The target is the regulatory protein RecX from an Acidobacteriota bacterium.

Target sequence: MSSTLDRRRGRKTEPGGPCSLALRWLARRPLTEAEIRKRLAGKGFSAADADRTVDDLVGRRLLDDDALALDFVVLRSSRLRLGKGRLMRELEQRGVDAGVADRAYRQAVESGELDPENLLRESVARRLQRDRDPTAASSRRIYNALLRAGFPAAELYAELKRQRAALDYLAEY

Starting minibinder sequence: NKLIDELIGLLEDLIEDIQVLIEAIKEHADDDDDDDDISEKIIKFYIDDIDEVYNEYISVYKKYLKQ

Here is the predicted structure of the unmutated complex.
Amino acid sequence: MSSTLDRRRGRKTEPGGPCSLALRWLARRPLTEAEIRKRLAGKGFSAADADRTVDDLVGRRLLDDDALALDFVVLRSSRLRLGKGRLMRELEQRGVDAGVADRAYRQAVESGELDPENLLRESVARRLQRDRDPTAASSRRIYNALLRAGFPAAELYAELKRQRAALDYLAEY
Amino acid sequence: NKLIDELIGLLEDLIEDIQVLIEAIKEHADDDDDDDDISEKIIKFYIDDIDEVYNEYISVYKKYLKQ
Repeated sequence: MSSTLDRRRGRKTEPGGPCSLALRWLARRPLTEAEIRKRLAGKGFSAADADRTVDDLVGRRLLDDDALALDFVVLRSSRLRLGKGRLMRELEQRGVDAGVADRAYRQAVESGELDPENLLRESVARRLQRDRDPTAASSRRIYNALLRAGFPAAELYAELKRQRAALDYLAEY
Repeated sequence: NKLIDELIGLLEDLIEDIQVLIEAIKEHADDDDDDDDISEKIIKFYIDDIDEVYNEYISVYKKYLKQ
């Protein structure tokens, strides 16, 4: 059966080598440095080949983890309503350096492309709109759901308490 | 009945979590087959959300059956 030896020989027959293969992958979608390394290893290329390939692509600005992380943060927060904690964990799973991920998040906030306070406010409001009988149990359920979505605990608690109190006031009339 | 209202809320949370999972899957739908393990790890975050809501639903449902 094709084993490690066959993979090494398959690597030597790849058209254009590791850089050409990585460029084909990048033509379909943006990938992180770590993702390129992982795919090259899966094709049988050595760590040295992968390092050289990544260094070359970074130097040519065809790999850019900072740009990728910025786009990821902006798109994921708006489409999936995810908080900072979740965005950082997902970038970590893609192999993005923690400093790069944090810088991308701060840049998105500073540019106005991401408004964390408004995102939290809208996310709480969306959950409360569906809450047919607000109780301590329903408040805990909503809190836990948004904590899992990555919103910070203290801000989430305060916002949920604030919006719940506003609804109680309106119900009196 | 308070337990019925709680079950409805959990089902609506589950529906929303499933919709988010669908959007996450769609974001990876045009990928080549070469990156399935990274997509699997990311998708697992959304599946874990669903699992937690489902387990809470079952717990509340058991309380409902005993009343």

All structures and binding effects described here are predicted by computation, and none has been measured in a laboratory.

Problem: The first variant is D30Y+D34E+Y46F. In the binder's loop, D30 grazes target R28, while D34 rests against target R39 and forms a salt bridge with K43. Y46, in helix 2, hydrogen-bonds to target R76 and E90 and lies against L80 and R86. How does the variant compare with the starting design?

Solution: It is less likely to bind, by the model, and cannot be placed reliably on the target. Phenylalanine lacks the hydroxyl behind Y46's hydrogen bonds, a plausible cost, but either loop substitution could also be responsible. The starting design remains the current lead.

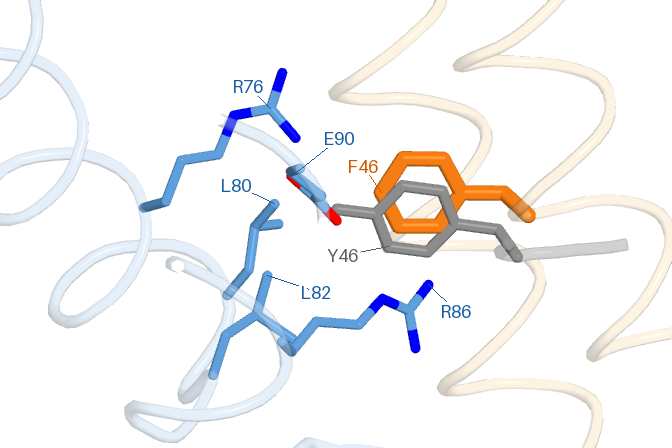
Y46F near target R76, L80, R86 and E90, with the old side chain gray, the new one orange and target residues blue. Here and below, any dashes link polar atoms that lie close in one sampled model; only those that persist from model to model count as bonds in the text.

Problem: Binder loop residue D31 sits against target R29 and forms a salt bridge with it. What does D31E do?

Solution: Predicted affinity is about the same, so the current lead stays. Glutamate keeps both interactions, suggesting that the loop and the flexible arginine can accommodate a longer acid.

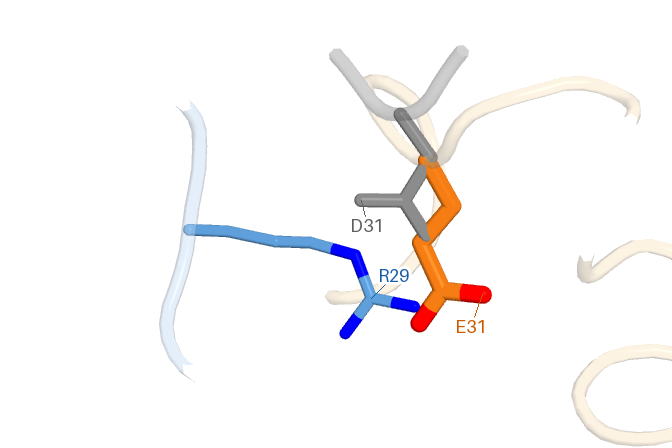
D31E beside target R29.

Problem: In binder helix 1, V20 rests on target L80 and H28 just reaches target R76. What follows from V20N+H28Y?

Solution: Predicted affinity increases greatly, and this variant becomes the current lead. N20 only brushes L80, while Y28 lies against target R29. In the binder's loop, D33 now touches and hydrogen-bonds to target W25, although D34 loses its bridge to K43 and D35 its packing against R39. An aromatic ring suits arginine's flat, charged end and may help seat the loop, but the gain belongs to the pair.

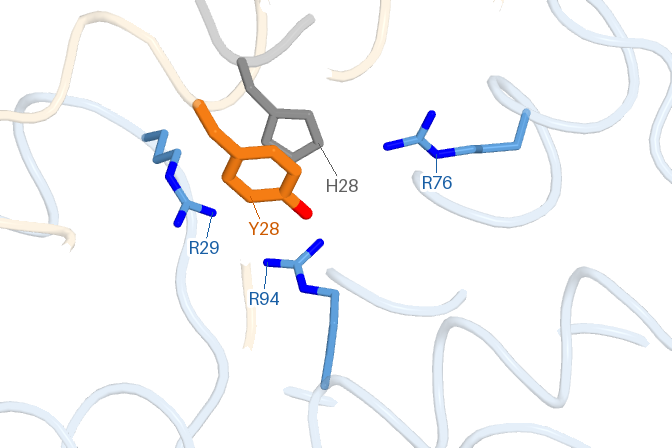
H28Y with target R29, R76 and R94.

Problem: G9, in binder helix 1, makes glancing contact with target R141. How does G9A fare?

Solution: The model finds it about as likely to bind, and it is not kept. Alanine skims target R130 and R141, while binder E16 loses its bridge to R127 and F45 its contact with Q93. The methyl group apparently adds too little surface to matter.

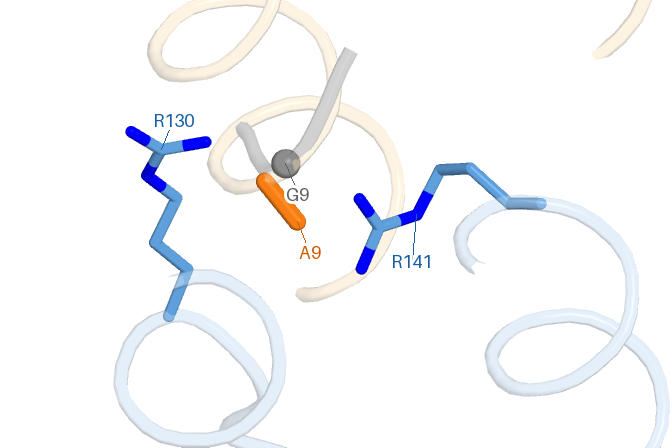
G9A near target R130 and R141.

Problem: Binder N20 is in faint contact with target L80. What is the effect of N20L?

Solution: It is predicted to weaken binding and is dropped. Leucine does settle against L80, so the contacts do not explain the result. A small polar residue may be better suited to the charged surroundings of this target leucine.

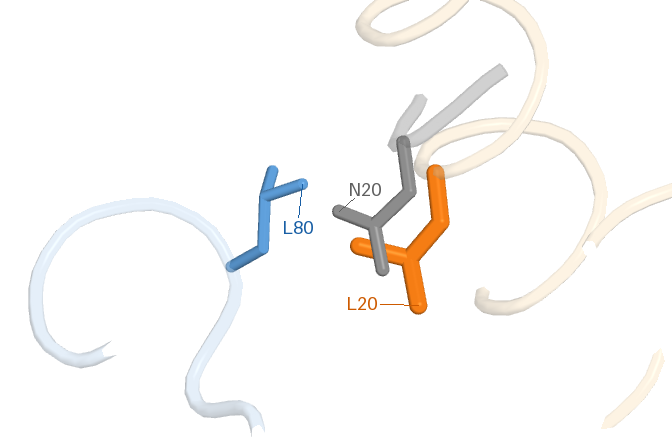
N20L beside target L80.

Problem: Binder Y28 lies against target R29. What happens with Y28F, which removes its hydroxyl?

Solution: Predicted affinity hardly moves, and tyrosine stays. F28 keeps the R29 contact, while binder D31 gains packing against R29 and D32 a bridge to target R28. The ring therefore seems to matter more than the hydroxyl.

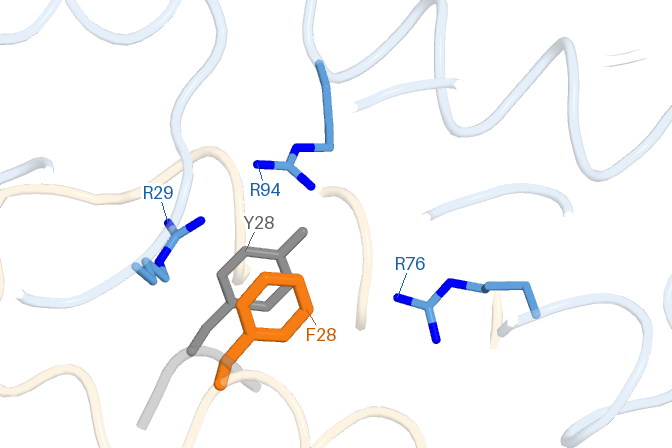
Y28F with target R29, R76 and R94.

Problem: K2E+E6L+E27H alters binder helix 1. K2 forms a salt bridge with target D133, E6 grazes A137, and E27 bridges to R76. What is the net effect?

Solution: Predicted binding is essentially unchanged, as is the current lead. E2 touches target T135, L6 rests on A137 and R141, and H27 only skims R29 and R76. Binder D31 also loses its bridge to R29. New packing may offset the lost charge pairs, or those pairs may contribute little.

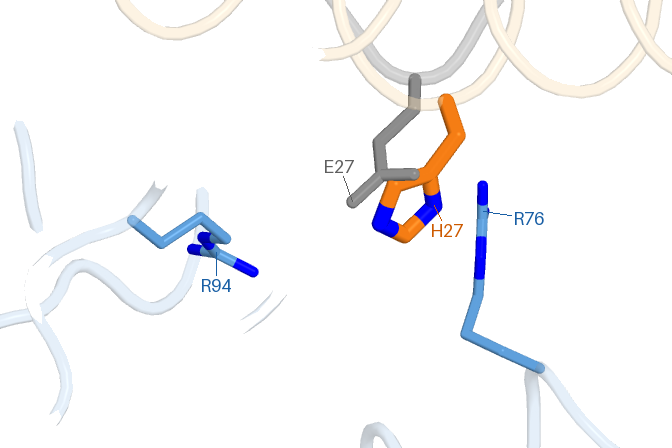
E27H near target R76 and R94.

Problem: Binder loop residue D33 lies against target W25 and hydrogen-bonds to it. How does D33E compare?

Solution: This variant is more likely to bind, by the model, and takes over as the current lead. E33 gives up the hydrogen bond but stays against W25 and forms a salt bridge with target K43. Binder D32 also gains a bridge to R28. The extra methylene probably lets the acid reach the lysine without leaving the tryptophan.

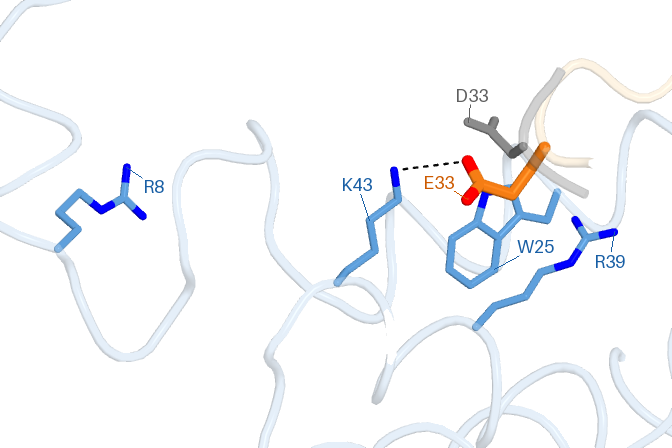
D33E with target W25, R39 and K43.

Problem: D13, in binder helix 1, forms salt bridges with target R127, R130 and R141. F45, in helix 2, lies across target R89, E90 and Q93. What does D13F+F45S do?

Solution: Predicted affinity decreases, and neither substitution is kept. F13 contacts target R127, R141 and I142, and S45 hydrogen-bonds to R86. Binder E6 and D17 gain bridges to R141 and R127, while D5 and E16 lose theirs to R132 and R81. Removing an acid from an arginine cluster is a likely cost, though this variant cannot separate it from the loss of F45's ring.

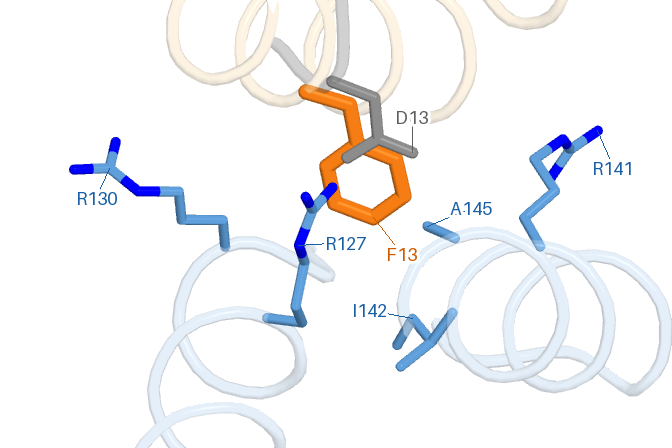
D13F among target R127, R130, R141 and I142.

Problem: E16, in binder helix 1, forms salt bridges with target R81, R126, R127 and R130. What comes of E16A?

Solution: By the model, the variant is less likely to bind, so E16 stays. Alanine merely brushes R130, and new packing of binder D13 against R141 does not compensate. This lone substitution suggests that the arginine cluster needs a negative partner here.

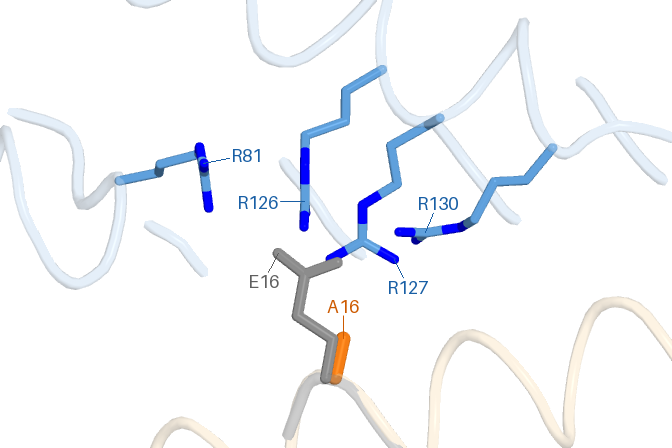
E16A with target R81, R126, R127 and R130.

Problem: In binder helix 1, E23 bridges to target R79 and rests on L80, and A24 grazes R76. In helix 2, I38 contacts target E35, K38 and R94. How does E23I+A24V+I38T fare?

Solution: The combination is predicted to strengthen binding and becomes the current lead. I23 keeps the L80 contact without the bridge, and V24 lightly touches R76 and L80. T38 hydrogen-bonds to target K38 and stays against R94. Binder D13 gains packing against R141, while D5 loses contact with D133. Nonpolar groups beside L80 and a hydroxyl among charged residues both make chemical sense, but their contributions cannot be separated.

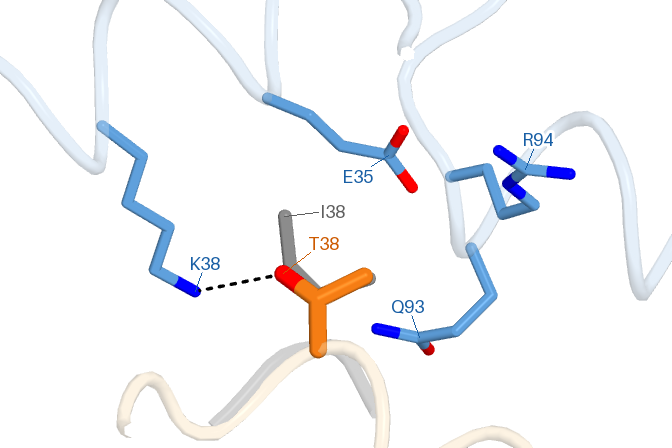
I38T with target E35, K38, Q93 and R94.

Problem: E12, in binder helix 1, rests against target R130. What is the result of E12Y?

Solution: No real change in affinity is predicted, and E12 is retained. Tyrosine keeps the contact and adds a hydrogen bond with R130 that involves the backbone. E12 has no salt bridge to lose, which may explain why its charge is dispensable.

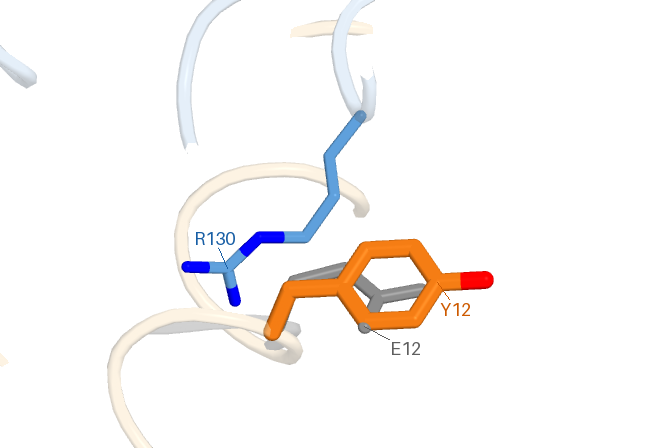
E12Y beside target R130.

Problem: Now consider E12Y+D34A+S59E. Binder E12 touches target R130, loop residue D34 bridges to R29, and S59 in helix 2 has no lasting contact with the target. What happens?

Solution: The variant is about as likely to bind, by the model, and is set aside. Y12 lies against R130, A34 grazes target R39, and E59 makes no stable contact. Binder D13 loses its packing against R141. Neighboring loop acids may cover for the missing D34.

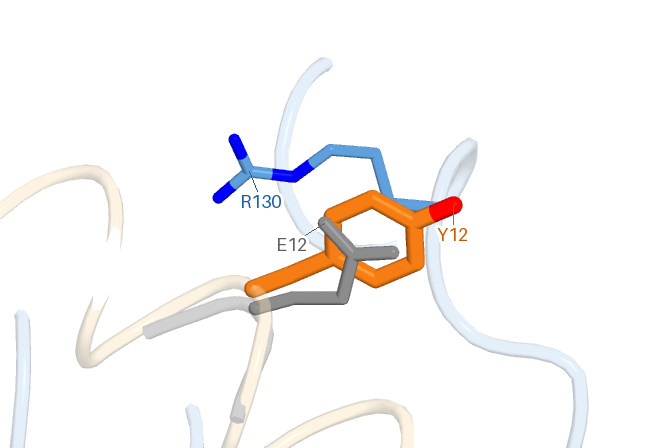
E12Y next to target R130.

Problem: E6V+E16D+N20V falls within binder helix 1. E6 skims target A137, E16 bridges to R126, R127 and R130, and N20 now rests on L80. How does it compare?

Solution: It is predicted to weaken binding, and the current lead stands. V6 has no persistent contact, D16 keeps R126 and R130 but misses R127, and V20 touches L80. Binder D5 loses its bridge to R132, and D13 its packing against R141. The shorter acid and the nonpolar residue at 20 are both suspects, in line with E16A and N20L.

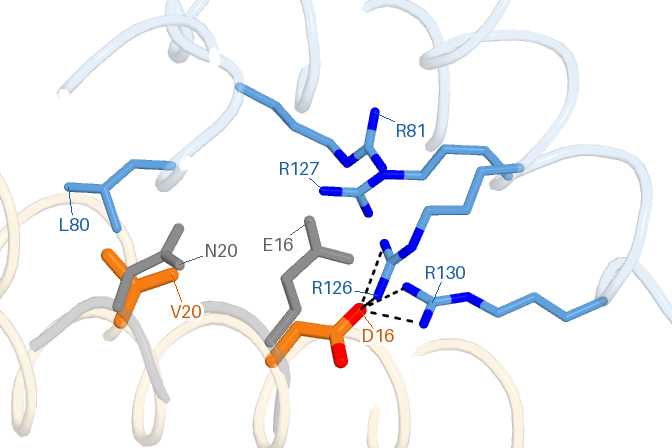
E16D and N20V with target L80, R126, R127 and R130.

Problem: Binder Y28 lies against target R29, D30 has a backbone hydrogen bond with target R28, and I42 in helix 2 contacts E90, Q93 and R94. What does Y28E+D30Y+I42R do?

Solution: Predicted affinity decreases, so the variant is discarded. E28 bridges to target R29 and R76, and Y30 has no stable contact. R42 pairs with target E35 and touches R94, but sits near the positive R29 and R39. Binder E27 and D32 gain bridges, while D5 and D31 lose theirs. Charge repulsion, the missing ring at 28 or the tyrosine at 30 could each contribute.

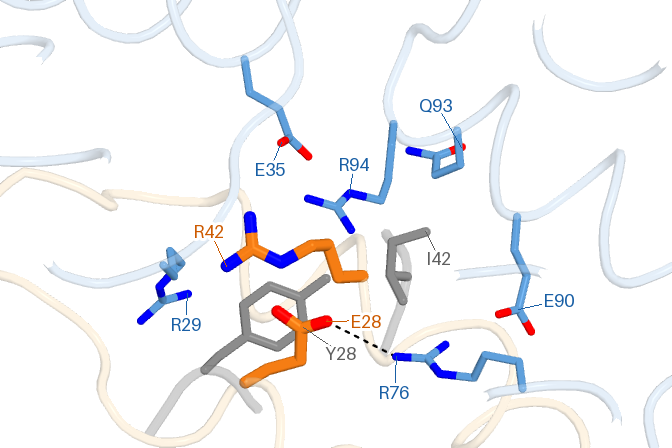
I42R and Y28E with target R29, E35, R76 and R94.

Problem: In binder helix 2, E52 rests against target R148 and E56 just reaches R141. What follows from E52H+E56D?

Solution: Predicted binding stays level, and the pair is not adopted. H52 keeps the R148 contact, D56 makes no lasting contact, and binder F45 gains one with target R86. Neither original acid forms a salt bridge in the current lead, so there is probably little to lose.

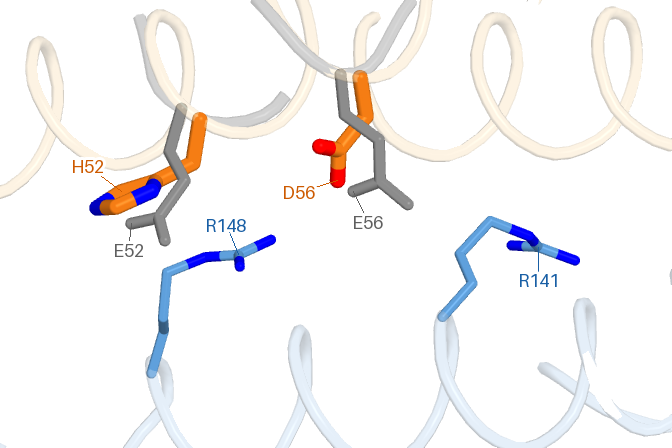
E52H and E56D near target R141 and R148.

Problem: Binder E12 touches target R130, and F45 lies across R89, E90 and Q93. How does E12Y+F45S fare?

Solution: The model shows little difference in predicted affinity, leaving the current lead in place. Y12 stays against R130, and S45 hydrogen-bonds to target R86. Binder N20 gains a hydrogen bond to the L80 backbone, while K41 and I42 lose contact with Q93 and E90, respectively. Since E12Y alone is neutral, F45 appears replaceable. That points to D13F as the likelier cost in D13F+F45S, although the background differs.

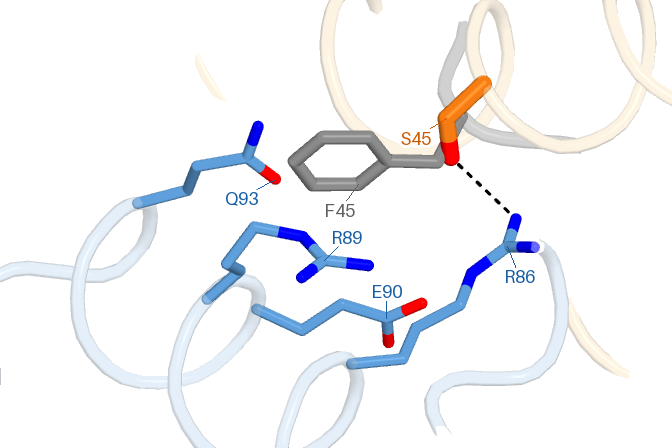
F45S with target R86, R89, E90 and Q93.

Problem: Binder T38 hydrogen-bonds to target K38 and touches R94, while I42 contacts E90, Q93 and R94. What is the effect of T38E+I42T?

Solution: Binding is predicted to be much the same, and neither substitution is carried forward. E38 lies against target E35 and bridges to R39, while T42 only brushes R76, E90 and R94. The new bridge may balance the lost hydrogen bond and looser packing.

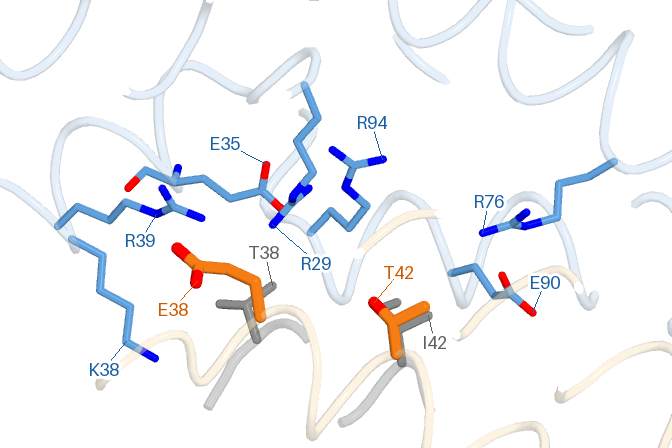
T38E and I42T with target E35, K38, R39, E90 and R94.

Problem: Binder G9 still grazes target R141. What does G9A do in the current lead?

Solution: Predicted affinity holds steady, and glycine stays. Alanine rests against target R130, while binder D5 loses its bridge to R132 and D13 its packing against R141. As before, the methyl group seems to fit without offering a net benefit.

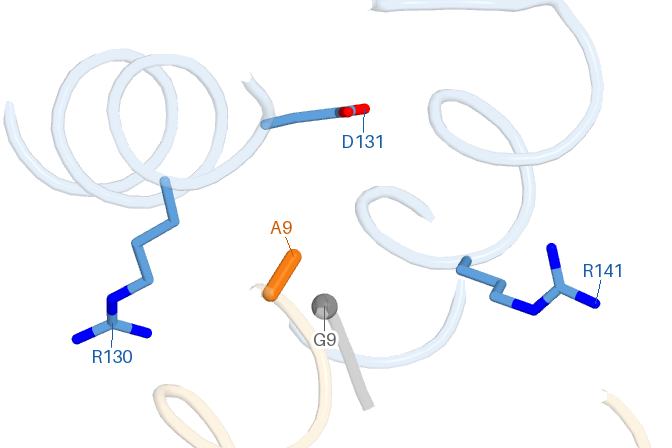
G9A near target R130, D131 and R141.

The best design overall carries V20N+E23I+A24V+H28Y+D33E+I38T. By the model, it is far more likely to bind than the starting design, and its interface is predicted with confidence.

Final sequence: NKLIDELIGLLEDLIEDIQNLIIVIKEYADDDEDDDDTSEKIIKFYIDDIDEVYNEYISVYKKYLKQ

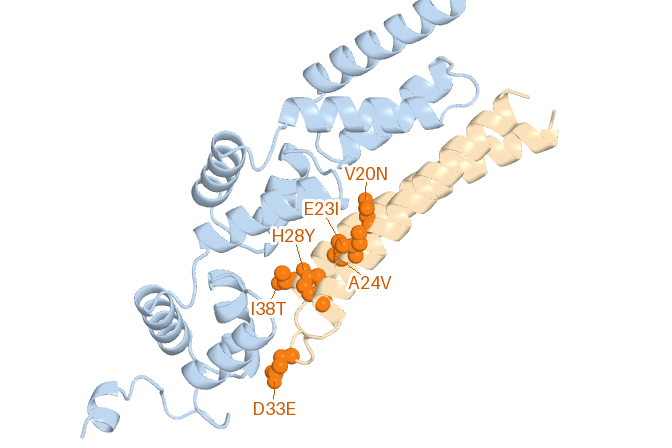
The final complex, with the target pale blue, the binder pale orange and side chains that differ from the start as orange spheres.

Against this arginine-rich surface, the predictions favor well-placed acids. Binder E16, facing target R126, R127 and R130, has the clearest support, and D13 probably serves a similar role at R127, R130 and R141. In the acidic loop, glutamate is favored over aspartate at 33, where it spans target W25 and K43.

The predictions also favor an aromatic ring at binder position 28, against target R29, and asparagine at 20, beside L80. I23, V24 and T38 are favored as a set, placing nonpolar side chains by L80 and a hydroxyl by target K38. Y46 seems worth preserving for its hydrogen bonds to target R76 and E90, although it is never changed alone. Binder positions 9, 12, 34, 45 and 52 tolerate the neutral replacements tried.

The predictions argue against removing the acid at binder position 16 or placing leucine at 20. Shortening E16, replacing the acid at 13, and introducing tyrosine at 30 or arginine at 42 also look unfavorable, though that evidence comes only from combined substitutions.